# Fitting a nanobody to toxin YoeB

A phenylalanine stands out from a strand of the bacterial toxin YoeB, and several side chains of our starting nanobody gather around its ring. Beside it lie helices with a mix of greasy and charged residues.

The target sequence: MINKIFTSPEVNKYLEKHNLIQYFKKSVQKLKNEQNTGLDFKKREPKSLNIWSFRITKKYRAWCKRENDILKIYLIDDHQ

The starting nanobody: EVQLVESGGGLVQAGGSLRLSCAASGFINNFDNMYWYRQAPGKEREWVAAILVYDIINYADSVKGRFTISRDNSKNTVYLQMNSLKPEDTAVYYCNVEYMDSSGKVYSYWGQGTQVTVSS

In silico complex, binder last:
């Protein structure tokens, strides 16, 4: 279960610039409620790097580090 | 340097209301997460409410429906509206704020606390 979320300054700027804030909020709320359907929330290979990702929209994905119930989001990108 | 100042505490009769504020100064960015905690005499500090990034809100079961957390990012201030107060809400209330920088380092800052006393 995810109880805390952090967004880096760069992530905040990206979300604002691309009008993603409401979509991001919805995805985070789903994570907190363990309603992960459609989010593709998973730990990426190699697992030693502690890289996790989840979808914000069909186009955009959040990348994060996980420490127990804490997600530290460091990057948003598009699939392009 | 970051300084947090809580206000709004005091003495109130059971069933009454109080509004706590916690204003941060000396910080130019918005905080990621803001919290209220409380500590009654002889007890451990306990979490009360959280307002996370983009106003994702959670409450402890003991205060759900009676307390409302909110914030104003333009003032770096977090609020706790406390309604239907009970004697068991008596405690020192602390605000706590957290920020993550570009390197992933988390900074945490605490206020000095404000006393809330609810008489029967």
């Amino acid at each position: 279960m995810i109880n805390k979320i952090f967004t880096s300054p760069e992530v905040n700027k990206y979300l604002e610039k691309h009008n993603l804030i409401q979509y991001f909020k919805k995805s985070v709320q789903k994570l907190k409620n363990e309603q992960n359907t459609g989010l593709d929330f998973k730990k990426r290979e190699p697992k030693s790097l502690n890289i996790w990702s989840f979808r914000i929209t069909k186009k955009y994905r959040a990348w994060c580090k996980r420490e127990n119930d804490i997600l530290k989001i460091y990057l948003i990108d598009d699939h392009q | 340097e970051v300084q947090l100042v809580e206000s709004g505490g005091g003495l109130v009769q059971a069933g009454g209301s109080l509004r706590l504020s916690c204003a941060a100064s000396g910080f130019i960015n918005n905080f990621d997460n803001m919290y209220w905690y409380r500590q009654a005499p002889g007890k451990e500090r306990e979490w009360v409410a959280a307002i996370l990034v983009y106003d994702i809100i959670n409450y402890a079961d003991s205060v759900k429906g009676r307390f409302t957390i909110s914030r104003d990012n333009s003032k770096n201030t977090v609020y706790l509206q406390m309604n239907s107060l009970k004697p068991e809400d008596t405690a020192v209330y602390y605000c706590n704020v957290e920020y993550m920088d570009s390197s992933g380092k988390v900074y945490s800052y605490w206020g000095q606390g404000t006393q809330v006393t609810v008489s029967s």

All structures and binding outcomes here are computer predictions, not measurements. Residues are numbered sequentially along each chain, without an antibody scheme. Each variant adds one mutation to the baseline, the best binder so far.

## CDR1, CDR2 and the target's helices

Does methionine 34 to alanine improve or worsen binding?

Prediction: It improves binding, and Ala34 joins the baseline. Neither side chain at this CDR1 position steadily touches YoeB, so the effect is probably indirect. Binder Tyr54 gains packing against target Lys25, while binder Met100 leaves target Thr7 and Ser8.

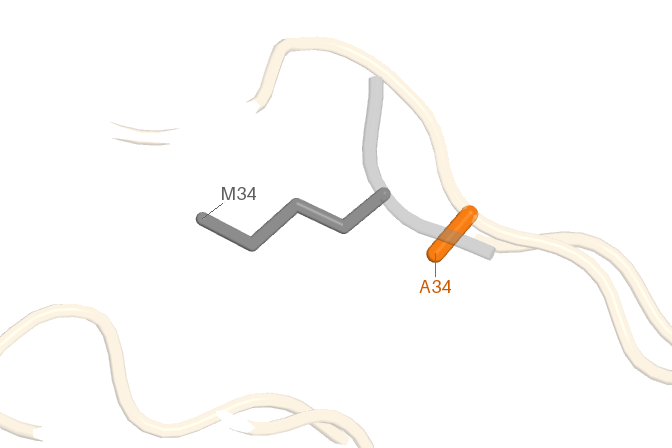
Methionine 34 to alanine, old side chain gray and new orange, with no target residue (blue in other close-ups) near enough to draw. Each close-up shows one of several predicted models, with close polar atoms joined by dashes; the text counts only contacts that most of the models share.

After tyrosine 54 to tryptophan, does binding go down?

Prediction: No, it stays level, and the baseline keeps tyrosine. Both rings reach from CDR2 to target Leu15, Ile21, Phe24 and Lys25, and both hydrogen-bond to Asn12. Tryptophan's extra packing on target Asn12 and Glu16 brings no evident benefit.

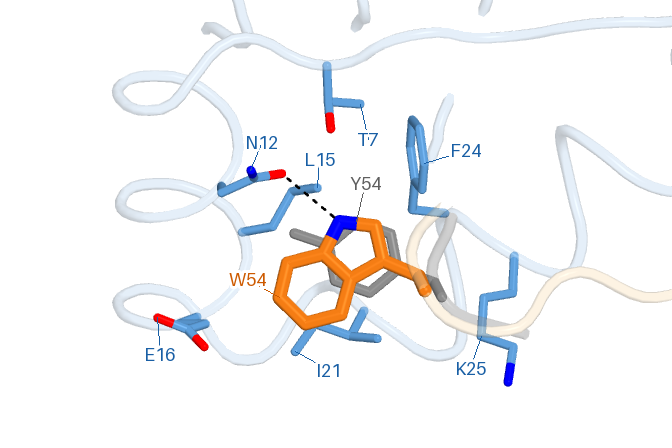
Tyrosine 54 to tryptophan, among target Asn12, Leu15, Glu16, Ile21, Phe24 and Lys25.

Does phenylalanine 31 to lysine help or hurt?

Prediction: It helps, and Lys31 is carried forward. The CDR1 phenylalanine has no lasting partner, whereas lysine lies against target Asn12 and forms a salt bridge with Glu16. Pairing a long, positive side chain with that acid likely explains the gain. Binder Met100 also recovers its contacts with target Thr7 and Ser8.

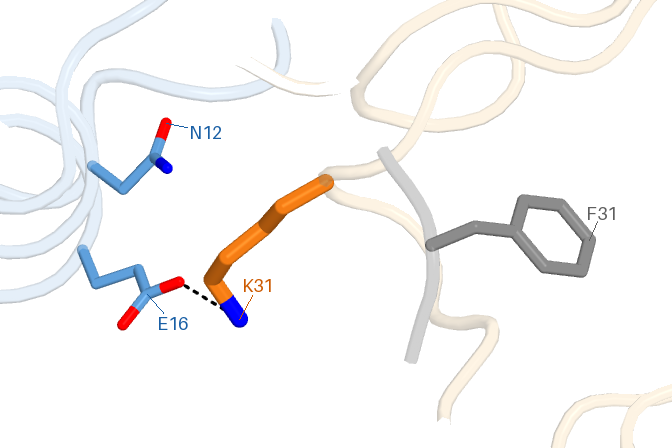
Phenylalanine 31 to lysine near target Asn12 and Glu16, with the old binder overlaid on the new pose.

## CDR3 at the target's strand

Is binding tighter or looser after glutamate 98 to phenylalanine?

Prediction: Much looser, so glutamate stays. It forms a salt bridge with target Lys4 and rests against Phe6. The new ring touches Lys4 but cannot balance its charge, a plausible reason for the drop. The bridge from binder Lys31 to target Glu16 disappears too.

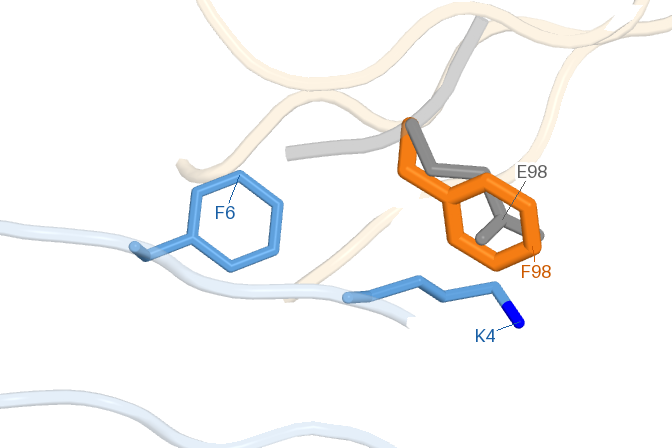
Glutamate 98 to phenylalanine near target Lys4 and Phe6, with the old binder overlaid on the new pose.

## Tyrosines in CDR2 and CDR3

Does tyrosine 54 to serine improve or worsen binding?

Prediction: It worsens binding severely, and the baseline stands. The baseline's tyrosine hydrogen-bonds to target Asn12 and Glu16 while covering Leu15, Ile21, Phe24 and Lys25. Serine only grazes Ile21 and seems too small to span this patch.

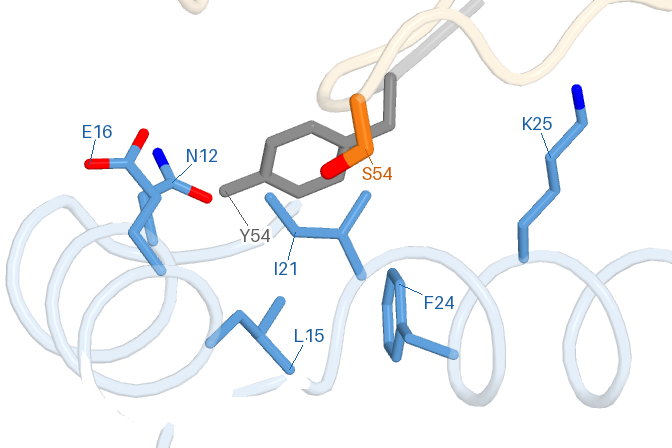
Tyrosine 54 to serine, with target Asn12, Leu15, Glu16, Ile21, Phe24 and Lys25.

Does binding fall with tyrosine 54 to glutamine?

Prediction: Yes, sharply, so the mutation is dropped. Glutamine reaches target Ile21 and Phe24 but makes none of tyrosine's hydrogen bonds. A flexible polar chain appears to be a poor substitute for a broad ring.

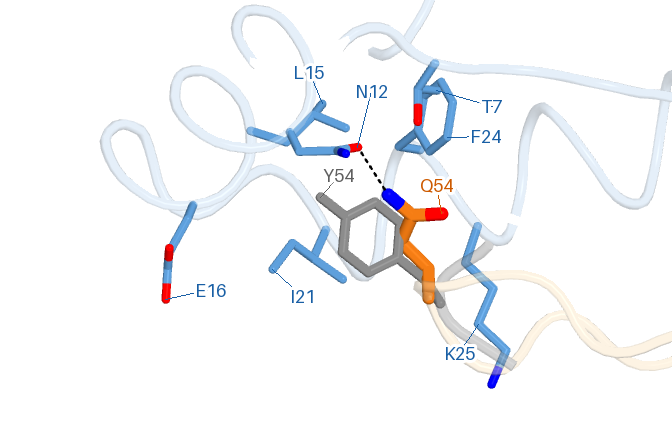
Tyrosine 54 to glutamine, with target residues including Ile21 and Phe24.

Is tyrosine 99 to phenylalanine a help or a hindrance?

Prediction: Neither, and Tyr99 remains. Either ring at this CDR3 position merely brushes target Phe6, so the hydroxyl probably contributes little to the interface.

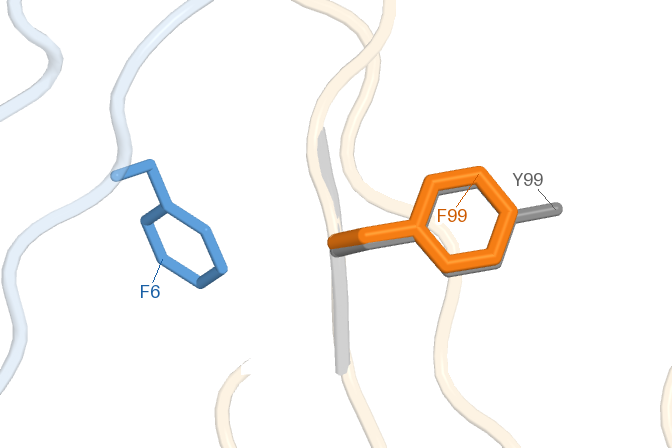
Tyrosine 99 to phenylalanine, beside target Phe6.

Tighter or looser binding after tyrosine 54 to phenylalanine?

Prediction: Neither, really, and the baseline is unchanged. Losing the hydroxyl removes the hydrogen bonds to target Asn12 and Glu16, yet the ring packs against both and still covers the rest of the patch. The backbone hydrogen bond to target Lys25 survives. This suggests that the ring matters more than its hydroxyl.

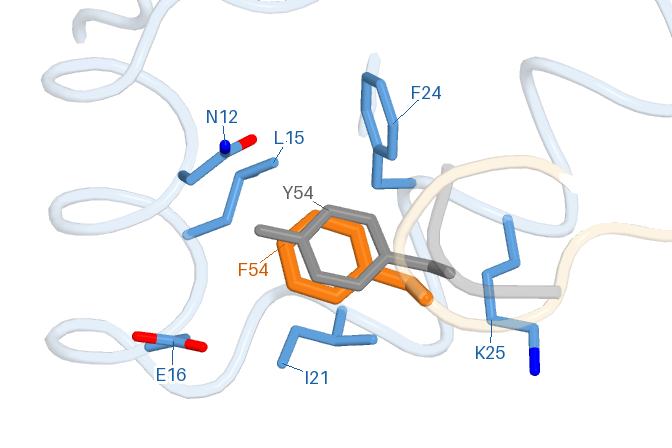
Tyrosine 54 to phenylalanine, among target Asn12, Leu15, Glu16, Ile21, Phe24 and Lys25.

Does tyrosine 54 to leucine strengthen or weaken binding?

Prediction: It weakens binding greatly and is not kept. Leucine holds on to target Ile21 and Phe24 and keeps the backbone bond to Lys25, but loses Asn12, Leu15 and Glu16. Binder Lys31 also slips off Asn12. Being greasy is apparently not enough without a ring's reach and flat face.

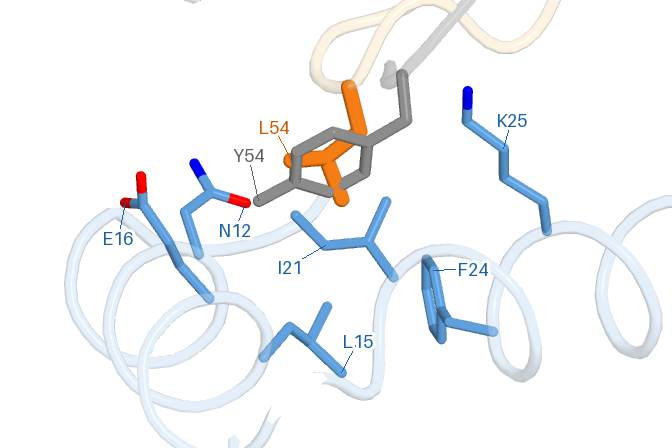
Tyrosine 54 to leucine, with target Asn12, Leu15, Glu16, Ile21, Phe24 and Lys25.

After tyrosine 54 to threonine, does binding drop?

Prediction: Yes, steeply, so tyrosine stays. Threonine touches only target Phe24, and binder Lys31 again loses target Asn12. The short side chain probably leaves too much of the patch uncovered.

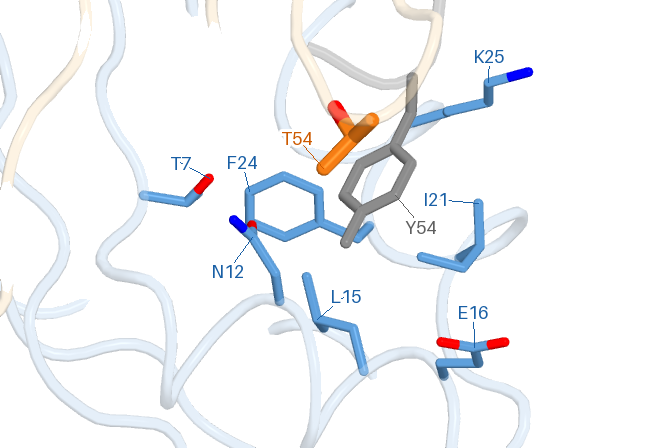
Tyrosine 54 to threonine, with target residues including Asn12 and Phe24.

## CDR2 between strand and helix

Does leucine 52 to glutamate help or hurt?

Prediction: It helps a great deal, and Glu52 enters the baseline. Leucine simply leans on target Lys32. Glutamate makes a salt bridge with that lysine and a hydrogen bond to the backbone of target Ile5, so it likely succeeds by satisfying polar groups on both helix and strand. Nearby, binder Asn58 gains a hydrogen bond to target Gln29, and binder Tyr54 rearranges its contacts with target Asn12 and Glu16.

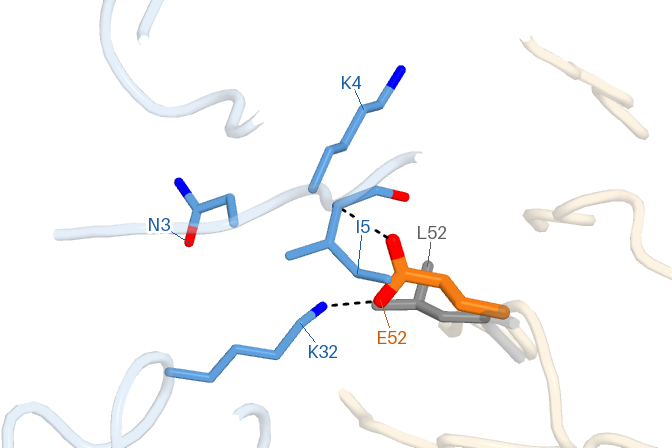
Leucine 52 to glutamate, with target Asn3, Lys4, Ile5 and Lys32.

## Along CDR3 and across to the helical patch

Does glycine 104 to tryptophan tighten or loosen binding?

Prediction: Neither, so glycine is retained. Both residues hydrogen-bond through their backbone to target Lys72. Tryptophan adds packing against target Lys65 and Tyr74, a reminder that more contact need not mean better predicted binding.

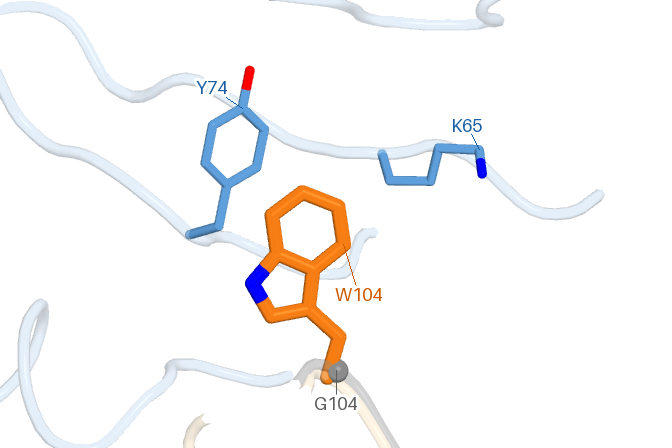
Glycine 104 to tryptophan, beside target Lys65 and Tyr74.

Does aspartate 101 to threonine improve or worsen binding?

Prediction: Neither; it looks neutral, and aspartate stays. Both residues only skim target Ser8 and Pro9, so the charge seems to matter little here.

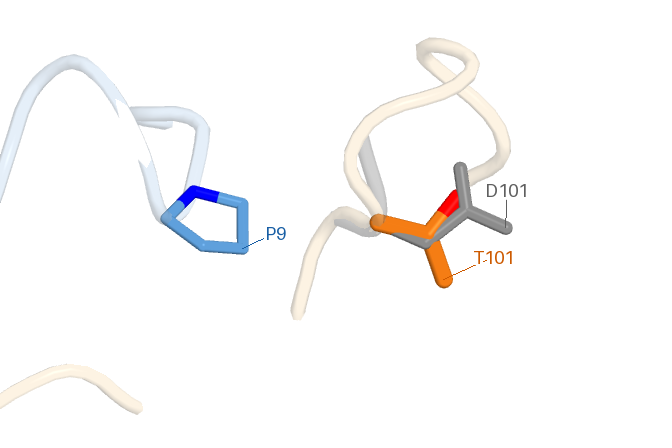
Aspartate 101 to threonine, near target Pro9.

Does binding decline after valine 106 to proline?

Prediction: Yes, it declines, and the baseline keeps valine. Valine sits against target Phe6, whereas proline loses that contact and scarcely reaches Lys72. Binder Gly104 also loses its backbone bond to target Lys72, perhaps because proline's rigid ring reshapes the loop.

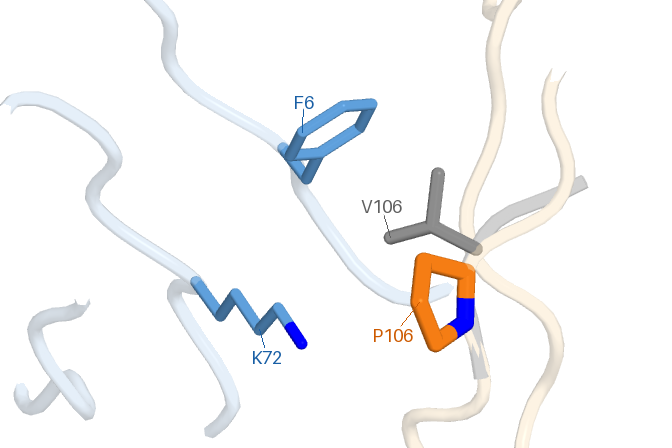
Valine 106 to proline, with target Phe6 and Lys72.

With binder Glu52 now in place, does tyrosine 54 to leucine help or hurt?

Prediction: It hurts, though less severely than before, and is set aside. Leucine touches target Asn12 and Phe24 and keeps the backbone bond to Lys25, but gives up tyrosine's contacts with Glu16 and Ile21. Binder Lys31 loses its bridge to target Glu16, and binder Ser102 its bond to target Glu10. Glu52 may cushion the loss of the ring without making up for it.

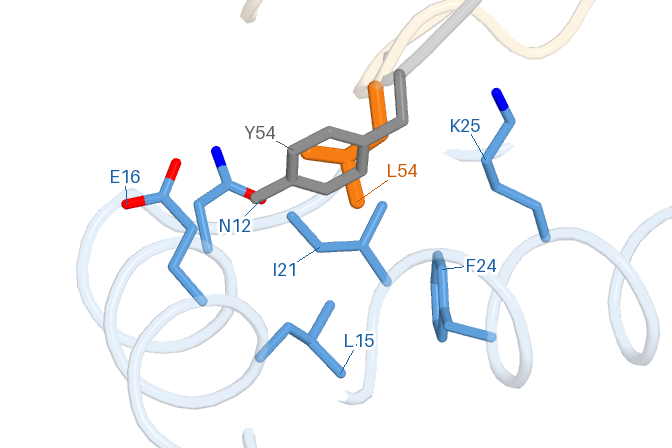
Tyrosine 54 to leucine, among target Asn12, Leu15, Glu16, Ile21, Phe24 and Lys25.

Is binding tighter or looser with aspartate 101 to glycine?

Prediction: Much the same, so the baseline holds. The glancing contact with target Ser8 and Pro9 persists even without a side chain, which fits the threonine result.

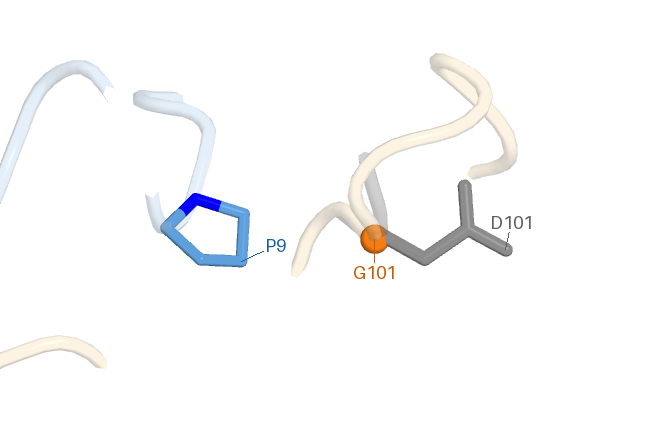
Aspartate 101 to glycine, near target Pro9.

Does valine 106 to isoleucine strengthen or weaken binding?

Prediction: Neither, and valine remains. Isoleucine preserves the packing on target Phe6 and also reaches Lys72. Either branched, greasy side chain seems adequate for this spot.

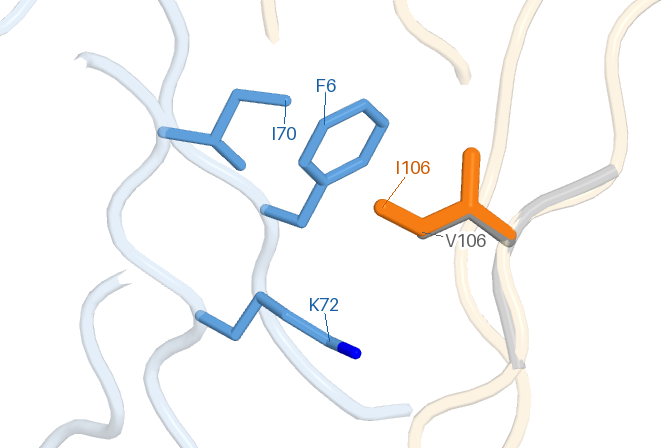
Valine 106 to isoleucine, with target Phe6, Ile70 and Lys72.

## What YoeB wants from a binder

The best design combines methionine 34 to alanine, phenylalanine 31 to lysine and leucine 52 to glutamate. Its predicted binding is far better than the starting nanobody's, and its interface is modelled with confidence.

The final nanobody: EVQLVESGGGLVQAGGSLRLSCAASGFINNKDNAYWYRQAPGKEREWVAAIEVYDIINYADSVKGRFTISRDNSKNTVYLQMNSLKPEDTAVYYCNVEYMDSSGKVYSYWGQGTQVTVSS

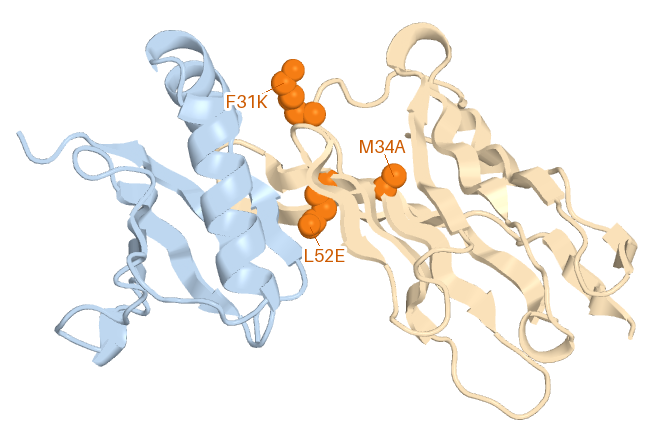
The final complex, target pale blue and binder pale orange, with the mutated side chains as orange spheres.

The predictions favor an aromatic ring at binder position 54, spanning the target's helical patch from Asn12 to Lys25. Tyrosine, phenylalanine and tryptophan all serve. They also favor complementary charges: binder Lys31 for target Glu16, binder Glu52 for target Lys32, and binder Glu98 for target Lys4. Target Phe6 is covered by binder Glu98, Met100 and Val106, with isoleucine an equal option at 106. Away from direct contact, alanine is preferred to methionine at binder position 34.

On the binder, the predictions argue against small, flexible or merely greasy replacements for the ring at 54, phenylalanine in place of the acid at 98, and proline at 106. Positions 99, 101 and 104 tolerate the mutations tried, with no expected gain in binding.